Interviewer: What is the target?

Designer: An Rv3235 family protein from Tessaracoccus, or possibly one domain of it. The site is mostly a face of beta strands, with adjoining loops and helices.

Interviewer: Here is the target sequence: MLHKTSAHAGAQRPRTSGSPPPRQAIGLATAVVESLFGRRPLHHLRQHLSANAFESLAAGRESGQFLRSTIGSWRCQMPTSTAAEVCISVSLHGRWLVCVMRLDLLKQWRCSEFHILGA

The starting binder is this nanobody: QVKLEESGGGLVQAGGSLRLSCAASERSLVTKPMAWFRQAPGAEREFVAVIFASARSTYYADSVKGRFTISRDNAKVTVYLQMNNLKREDTAVYFCAVIRRPGRSAGVSKLDYWGQGTQVTVSS

Co-folded model of the target and the binder:
């Protein structure tokens, strides 16, 4: 169940528009956050992110600020069958920020945008 | 530089409603997620809501879910926060924020741009 991986798909509610998020998209979003927190090597993700998303993630990782961060909650929505938009709240030094991601399905799921808001 | 102008704050009784607006100076921002944050006196600034450029995907802090609605009008380059059933703990300065443009050597950021904020005061 997605709760156990910090992904959010439980059987509780229908999504507002579109299908439940695929496991590969949730897995990618999880891996991005793990890398931000220093728990996954960046090079594992290079082929799965756009250049801009990778730069943003690398900058977040390089800052060292998120090494002790925790995840608050997740939401993943699919505006189309080939796009997922993911929000993840993260703690930083007693305050909450939000990571936003846009994932797109090309030949495989790819993180097209990654941003940290609130820092 | 980008300018963000928040408006719509004021004094309201608990249970009341307000609608905040944030007008952005640059049309390029219609392709970016935009967010609301708030800061009560003596507290850290906290996340309230975010909306993606698609205008279909939104996310809310648990404390406001079900009471607040974020929306956007890309023709006006404006984001809104409809606040219903306001509570005393919603008293804060509300700030609009937009994503910093990626830079090659930039560290993790601060939000690119913040407005000056608009005060919301909820009386009992």
């Amino acid at each position: 169940m997605l709760h156990k991986t910090s992904a959010h798909a439980g059987a509780q509610r229908p999504r507002t528009s579109g299908s439940p998020p695929p496991r590969q998209a949730i897995g990618l979003a999880t891996a991005v956050v793990e890398s931000l927190f220093g728990r996954r090597p960046l090079h594992h993700l290079r082929q799965h992110l756009s250049a801009n998303a990778f730069e943003s993630l690398a900058a977040g990782r390089e800052s060292g600020q998120f090494l002790r961060s925790t995840i608050g909650s997740w939401r993943c929505q699919m505006p189309t069958s080939t796009a997922a938009e993911v929000c993840i709240s993260v703690s930083l030094h007693g305050r909450w920020l939000v990571c936003v991601m846009r994932l797109d399905l090309l030949k495989q799921w790819r993180c097209s945008e990654f941003h940290i808001l609130g820092a | 530089q980008v300018k963000l102008e928040e408006s719509g704050g004021g004094l309201v009784q608990a249970g009341g409603s307000l609608r905040l607006s944030c007008a952005a100076s640059e049309r390029s921002l219609v392709t970016k997620p935009m967010a609301w944050f708030r800061q009560a006196p003596g507290a850290e600034r906290e996340f309230v809501a975010v909306i993606f450029a698609s205008a279909r995907s939104t996310y809310y802090a648990d404390s406001v879910k079900g009471r607040f609605t974020i929306s956007r009008d890309n023709a006006k380059v404006t984001v809104y926060l409809q606040m219903n059933n306001l509570k005393r703990e919603d008293t804060a300065v509300y700030f609009c924020a937009v994503i910093r443009r990626p830079g090659r050597s930039a560290g993790v950021s601060k939000l690119d741009y913040w407005g000056q904020g608009t005060q919301v005061t909820v009386s009992s």

How should I read the results?

Designer: All structures and binding effects here are computed predictions, not measurements. Numbering runs sequentially along each chain. Mutations are in the binder, and each round is compared with the incumbent, the best design so far.

Interviewer: We begin with p.Phe52Trp and p.Gly107Ile. In CDR2, Phe52 rests against target Glu85, Cys87 and Val100; in CDR3, Gly107 grazes target Ala59. What is the expected effect?

Designer: They are expected to diminish binding. Trp52 adds target Val86 and Ile107 makes only glancing contact, while binder Tyr59 loses its hydrogen bond to the target's Ser73 backbone. The larger ring may nudge CDR2, but neither mutation can be blamed alone.

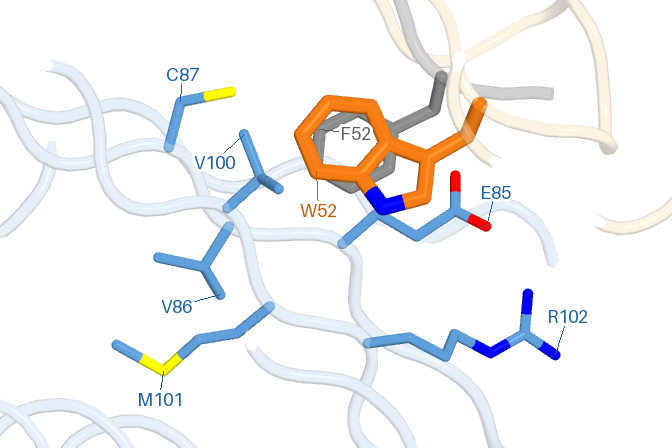
p.Phe52Trp near target Glu85, Cys87 and Val100, with the old side chain gray, the new one orange and target residues blue. In every panel, a dashed line is a polar contact in that particular model; the text goes by what most predictions agree on, which may be fewer bonds.

Interviewer: Next come p.Tyr59Val and p.Ile99Arg. CDR2's Tyr59 hydrogen-bonds to target Ser73 and Ser89 and lies against Arg75, Cys87 and Val98. CDR3's Ile99 meets target His115 and Leu117. How is the favourability of binding affected?

Designer: It is predicted to go down. Val59 keeps only Arg75 and Cys87, Arg99 trades its packing for a hydrogen bond to the target's Ile116 backbone, and the pose shifts. Either loss of nonpolar contact could be responsible.

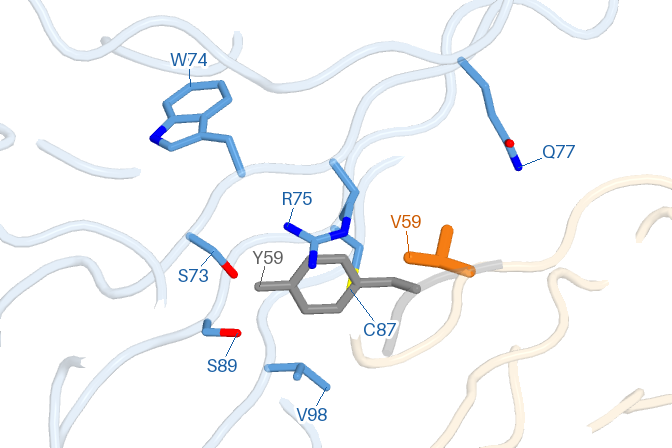
p.Tyr59Val with target Ser73, Arg75, Cys87, Ser89 and Val98.

Interviewer: Consider p.Ser57Asn with p.Pro102Asn. Ser57, in CDR2, sits against target Gln77 and hydrogen-bonds to Glu85. Pro102, in CDR3, brushes target Asn52 and Ser56. How does this variant fare?

Designer: Far worse, in the prediction. Asn57 bonds to Glu85's backbone, and Asn102 has no stable contact. Binder Thr58 loses its backbone bond to Gln77, and binder Val50 leaves target Val100. Asparagine may fit poorly at 57, though the pairing leaves that open.

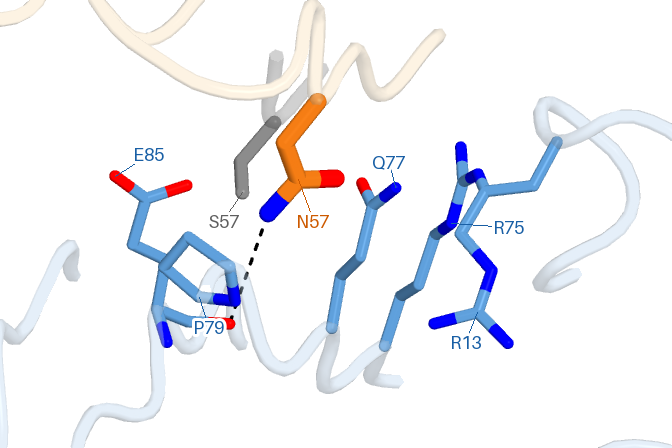
p.Ser57Asn with target Gln77 and Glu85.

Interviewer: In which direction does p.Ser57His alone push binding, replacing that same serine beside Gln77 and Glu85?

Designer: Sharply downward, by computation. His57 hydrogen-bonds to Gln77, but both it and binder Ser54 now lack a bond to Glu85, and Thr58 again lets go of Gln77. The ring probably disrupts a close polar fit.

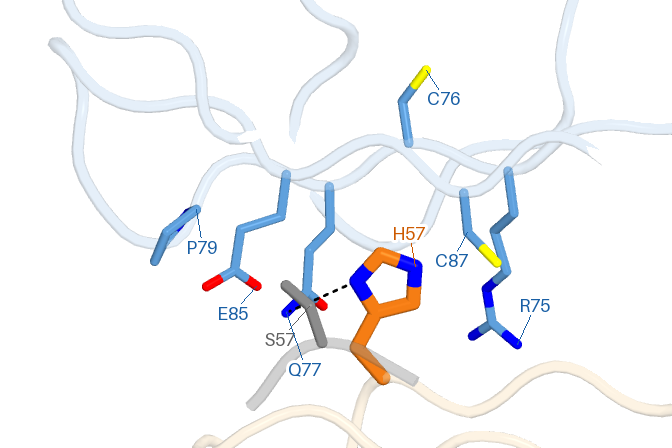
p.Ser57His with target Cys76, Gln77 and Glu85.

Interviewer: How does p.Phe52Met, replacing the ring against Glu85, Cys87 and Val100, affect the bound state?

Designer: Its predicted stability is about the same, so the incumbent stays. Methionine touches the same residues, suggesting that this patch needs nonpolar bulk but not necessarily a ring.

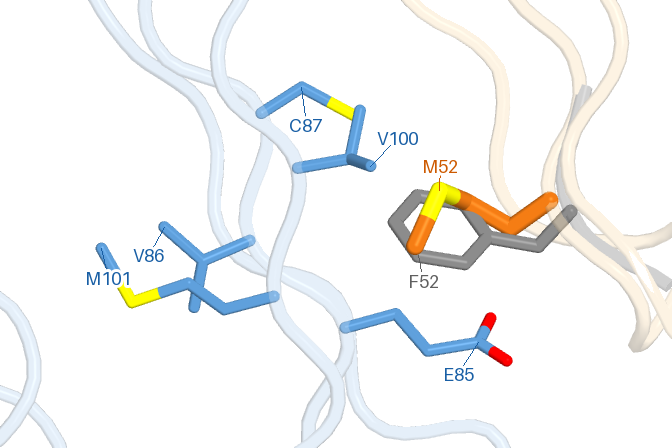
p.Phe52Met with target Glu85, Cys87 and Val100.

Interviewer: p.Ser57Ala removes the hydroxyl that bonds to Glu85. What do you expect?

Designer: Greatly diminished binding is expected. Ala57 still touches Glu85 and makes a backbone bond to Gln77, but the Thr58 bond to Gln77 and the Tyr59 bond to Ser73's backbone disappear. Since shrinking also hurts, I infer that the hydroxyl itself helps position CDR2.

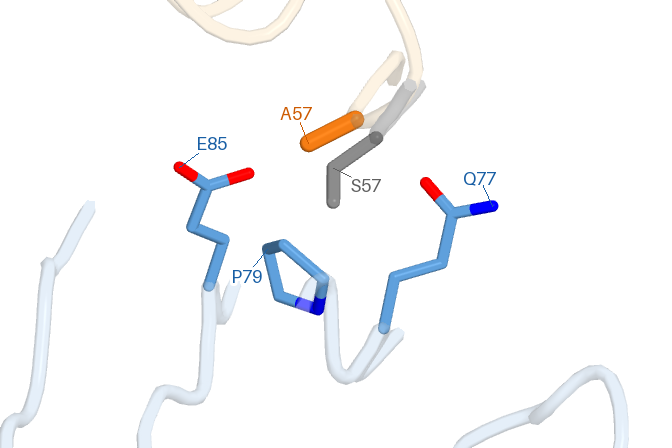
p.Ser57Ala with target Gln77, Pro79 and Glu85.

Interviewer: Ser109, in CDR3, only skims target Ala119. What does p.Ser109Arg do to favourability?

Designer: It is essentially unaffected in the model, and the mutation is not kept. Arginine skims Ala119 too, apparently finding no partner for its charge.

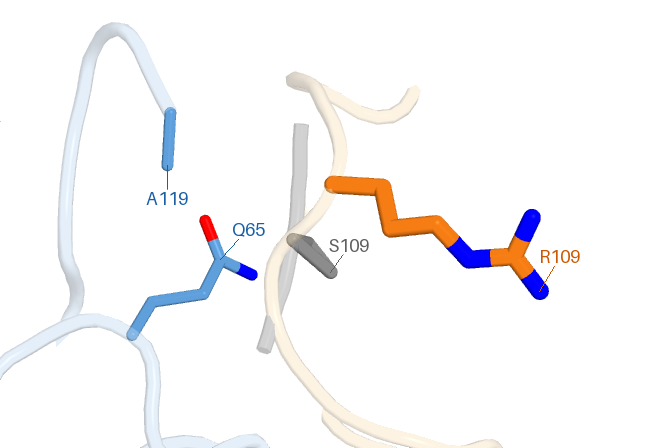
p.Ser109Arg with target Gln65 and Ala119.

Interviewer: Binder Thr58 makes backbone hydrogen bonds to target Arg75 and Gln77. How does p.Thr58Pro fare?

Designer: It is predicted to fare worse. Pro58 hardly reaches Arg75, and neighbouring Ser57 loses Glu85. Proline has no backbone NH and restricts the chain's shape, which probably spoils the pairing with the target strand.

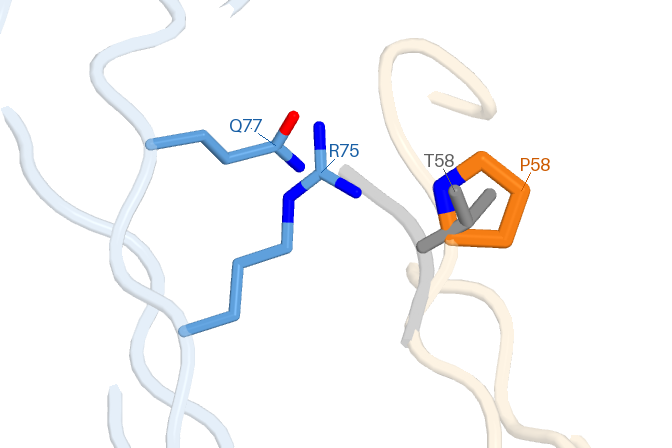
p.Thr58Pro with target Arg75 and Gln77.

Interviewer: p.Phe52Tyr adds a hydroxyl to the ring against Glu85, Cys87 and Val100. Which way does binding move?

Designer: Downward, the model says. Tyr52 keeps those contacts and hydrogen-bonds to the backbones of target Val86 and Met101, so the contacts don't explain the drop. Perhaps burying the hydroxyl costs more than the bonds repay.

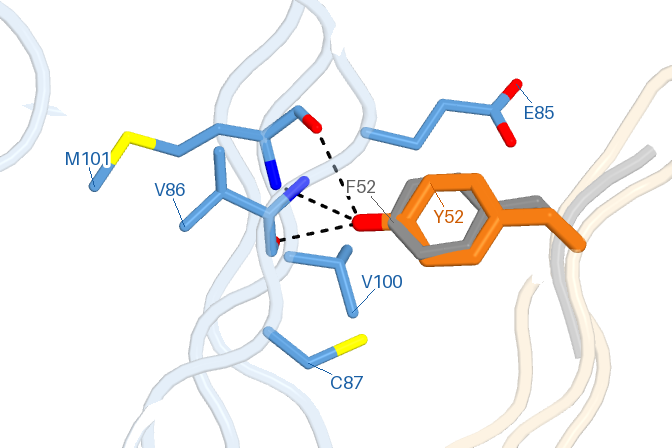
p.Phe52Tyr with target Val86, Cys87, Val100 and Met101.

Interviewer: And the bound state with p.Phe52Lys, which puts a charge in that same spot?

Designer: It is predicted to be destabilised. Lys52 forms a salt bridge with Glu85 but gives up Cys87, while binder Ser54 and Ser57 lose their bonds to Glu85. Lysine may compete with the serines for that carboxylate.

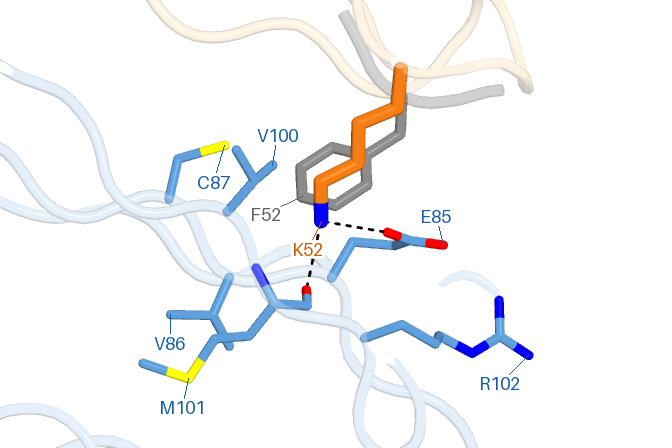
p.Phe52Lys with target Glu85, Val100 and Met101.

Interviewer: In CDR3, Lys110 brushes target Ala119, and Leu111 contacts Leu117 and Gly118. What is expected of p.Lys110Asp with p.Leu111Asn?

Designer: No real effect on binding is expected, so the incumbent remains. Neither new residue holds a contact, while binder framework residue Phe47 gains contacts with target Trp96 and Leu97. Either the old contacts matter little or the gains offset them.

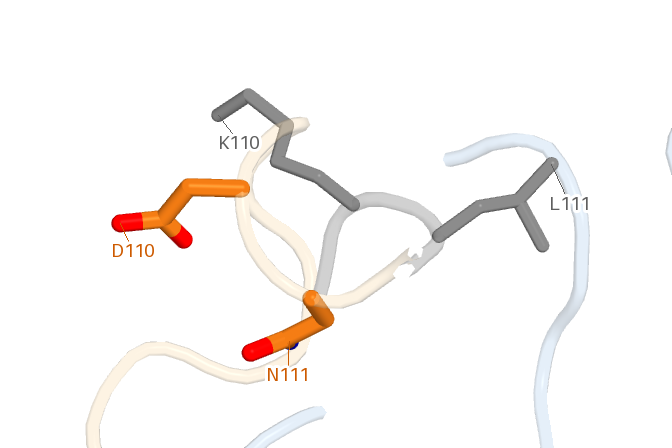
p.Leu111Asn and p.Lys110Asp, with the old binder laid onto the new pose and no target residue close enough to draw.

Interviewer: Now p.Thr58Tyr and p.Ser109Thr, at the backbone link to Arg75 and Gln77 and the light touch on Ala119. What happens to favourability?

Designer: The computed favourability is about level, and neither is kept. Tyr58 retains the backbone bonds and leans on Arg75, Thr109 still grazes Ala119, and Tyr59 loses its bond to Ser73's backbone. Set beside proline, this suggests the backbone matters most at 58.

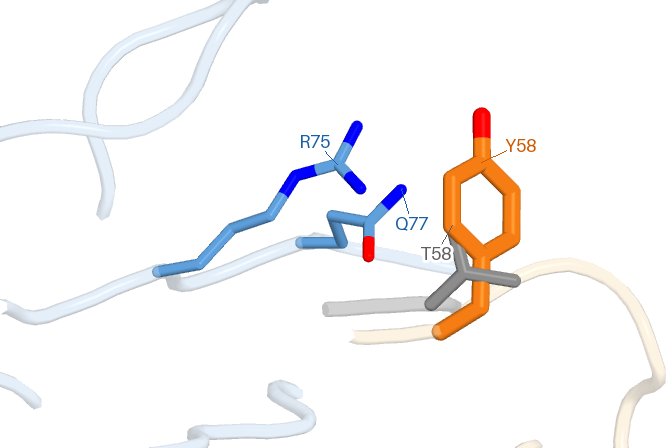
p.Thr58Tyr with target Arg75 and Gln77.

Interviewer: How does p.Gly107Thr fare, given glycine's faint contact with Ala59?

Designer: It is predicted to fare better and becomes the incumbent. Thr107 has no lasting target contact, so the interface offers no explanation. Threonine might limit CDR3's flexibility, but that is a guess.

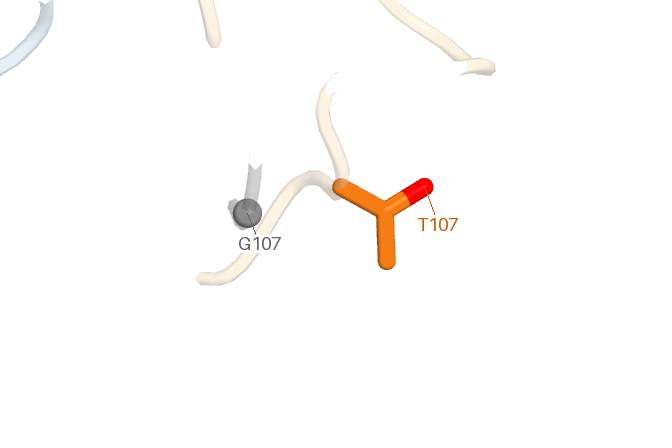
p.Gly107Thr, with the old binder laid onto the new pose and no target residue close enough to draw.

Interviewer: On that background come p.Pro33Val and p.Arg56Val. CDR1's Pro33 grazes target Glu113. CDR2's Arg56 lies against target Pro79 and hydrogen-bonds to its backbone. Which way do they push binding?

Designer: Upward in the prediction, so both are carried forward. Val33 still grazes Glu113, and Val56 keeps Pro79 without the bond. Binder Phe52 gains target Met101, Ser54 gains Pro79, and Thr58 adds a hydrogen bond to Arg75. CDR2 may settle more closely, but I can't credit either mutation separately.

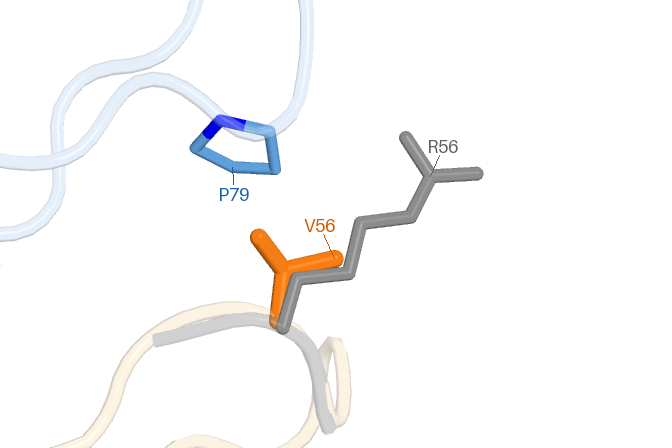
p.Arg56Val with target Pro79.

Interviewer: Binder Ser54, in CDR2, touches Pro79 and hydrogen-bonds to Glu85. What does p.Ser54Met do to the bound state?

Designer: It is strongly destabilised in the model. Met54 keeps no consistent contact, probably because it lacks the hydroxyl and is too long for the space.

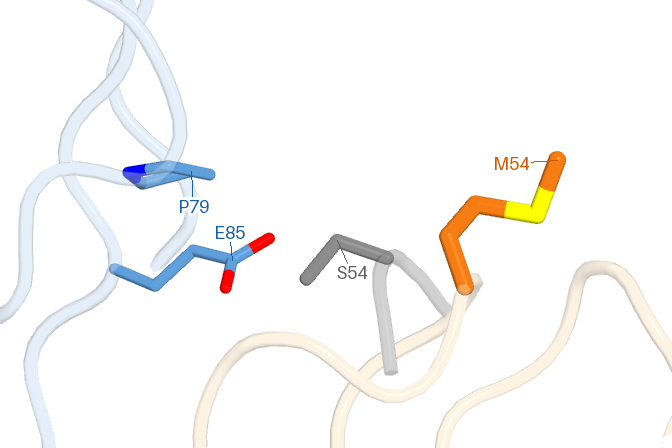
p.Ser54Met with target Pro79 and Glu85.

Interviewer: Which design is best overall?

Designer: The one carrying p.Pro33Val, p.Arg56Val and p.Gly107Thr. Its predicted binding is far better than the start's, with a confidently modelled interface: QVKLEESGGGLVQAGGSLRLSCAASERSLVTKVMAWFRQAPGAEREFVAVIFASAVSTYYADSVKGRFTISRDNAKVTVYLQMNNLKREDTAVYFCAVIRRPGRSATVSKLDYWGQGTQVTVSS

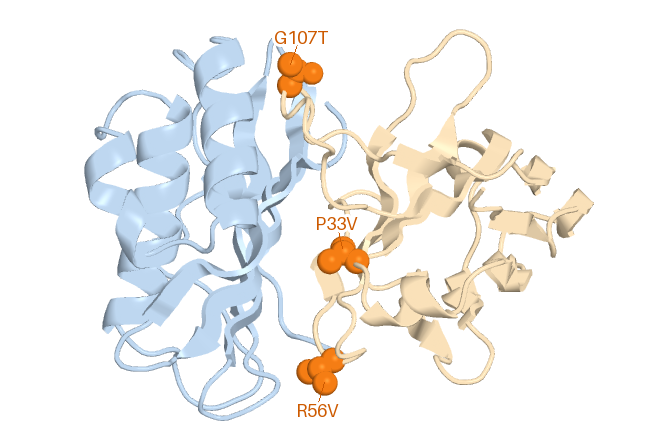
The final complex, target pale blue and binder pale orange, with side chains that differ from the start as orange spheres.

Interviewer: So what does this target want from a binder?

Designer: The predictions favor a close fit between CDR2 and the target's strands. That means serines at binder 54 and 57 for target Glu85, a backbone at 58 that can pair with Arg75 and Gln77, and phenylalanine or methionine at 52 against Cys87 and Val100. Less certainly, since they changed in pairs, they favor keeping Tyr59 near target Ser73 and Val98 and Ile99 against target Leu117, along with valines at 33 and 56. Threonine is preferred to glycine at 107, while 109 to 111 look tolerant. They argue against replacing either serine, against proline at 58, and against polar or charged groups at 52, even ones that make new bonds.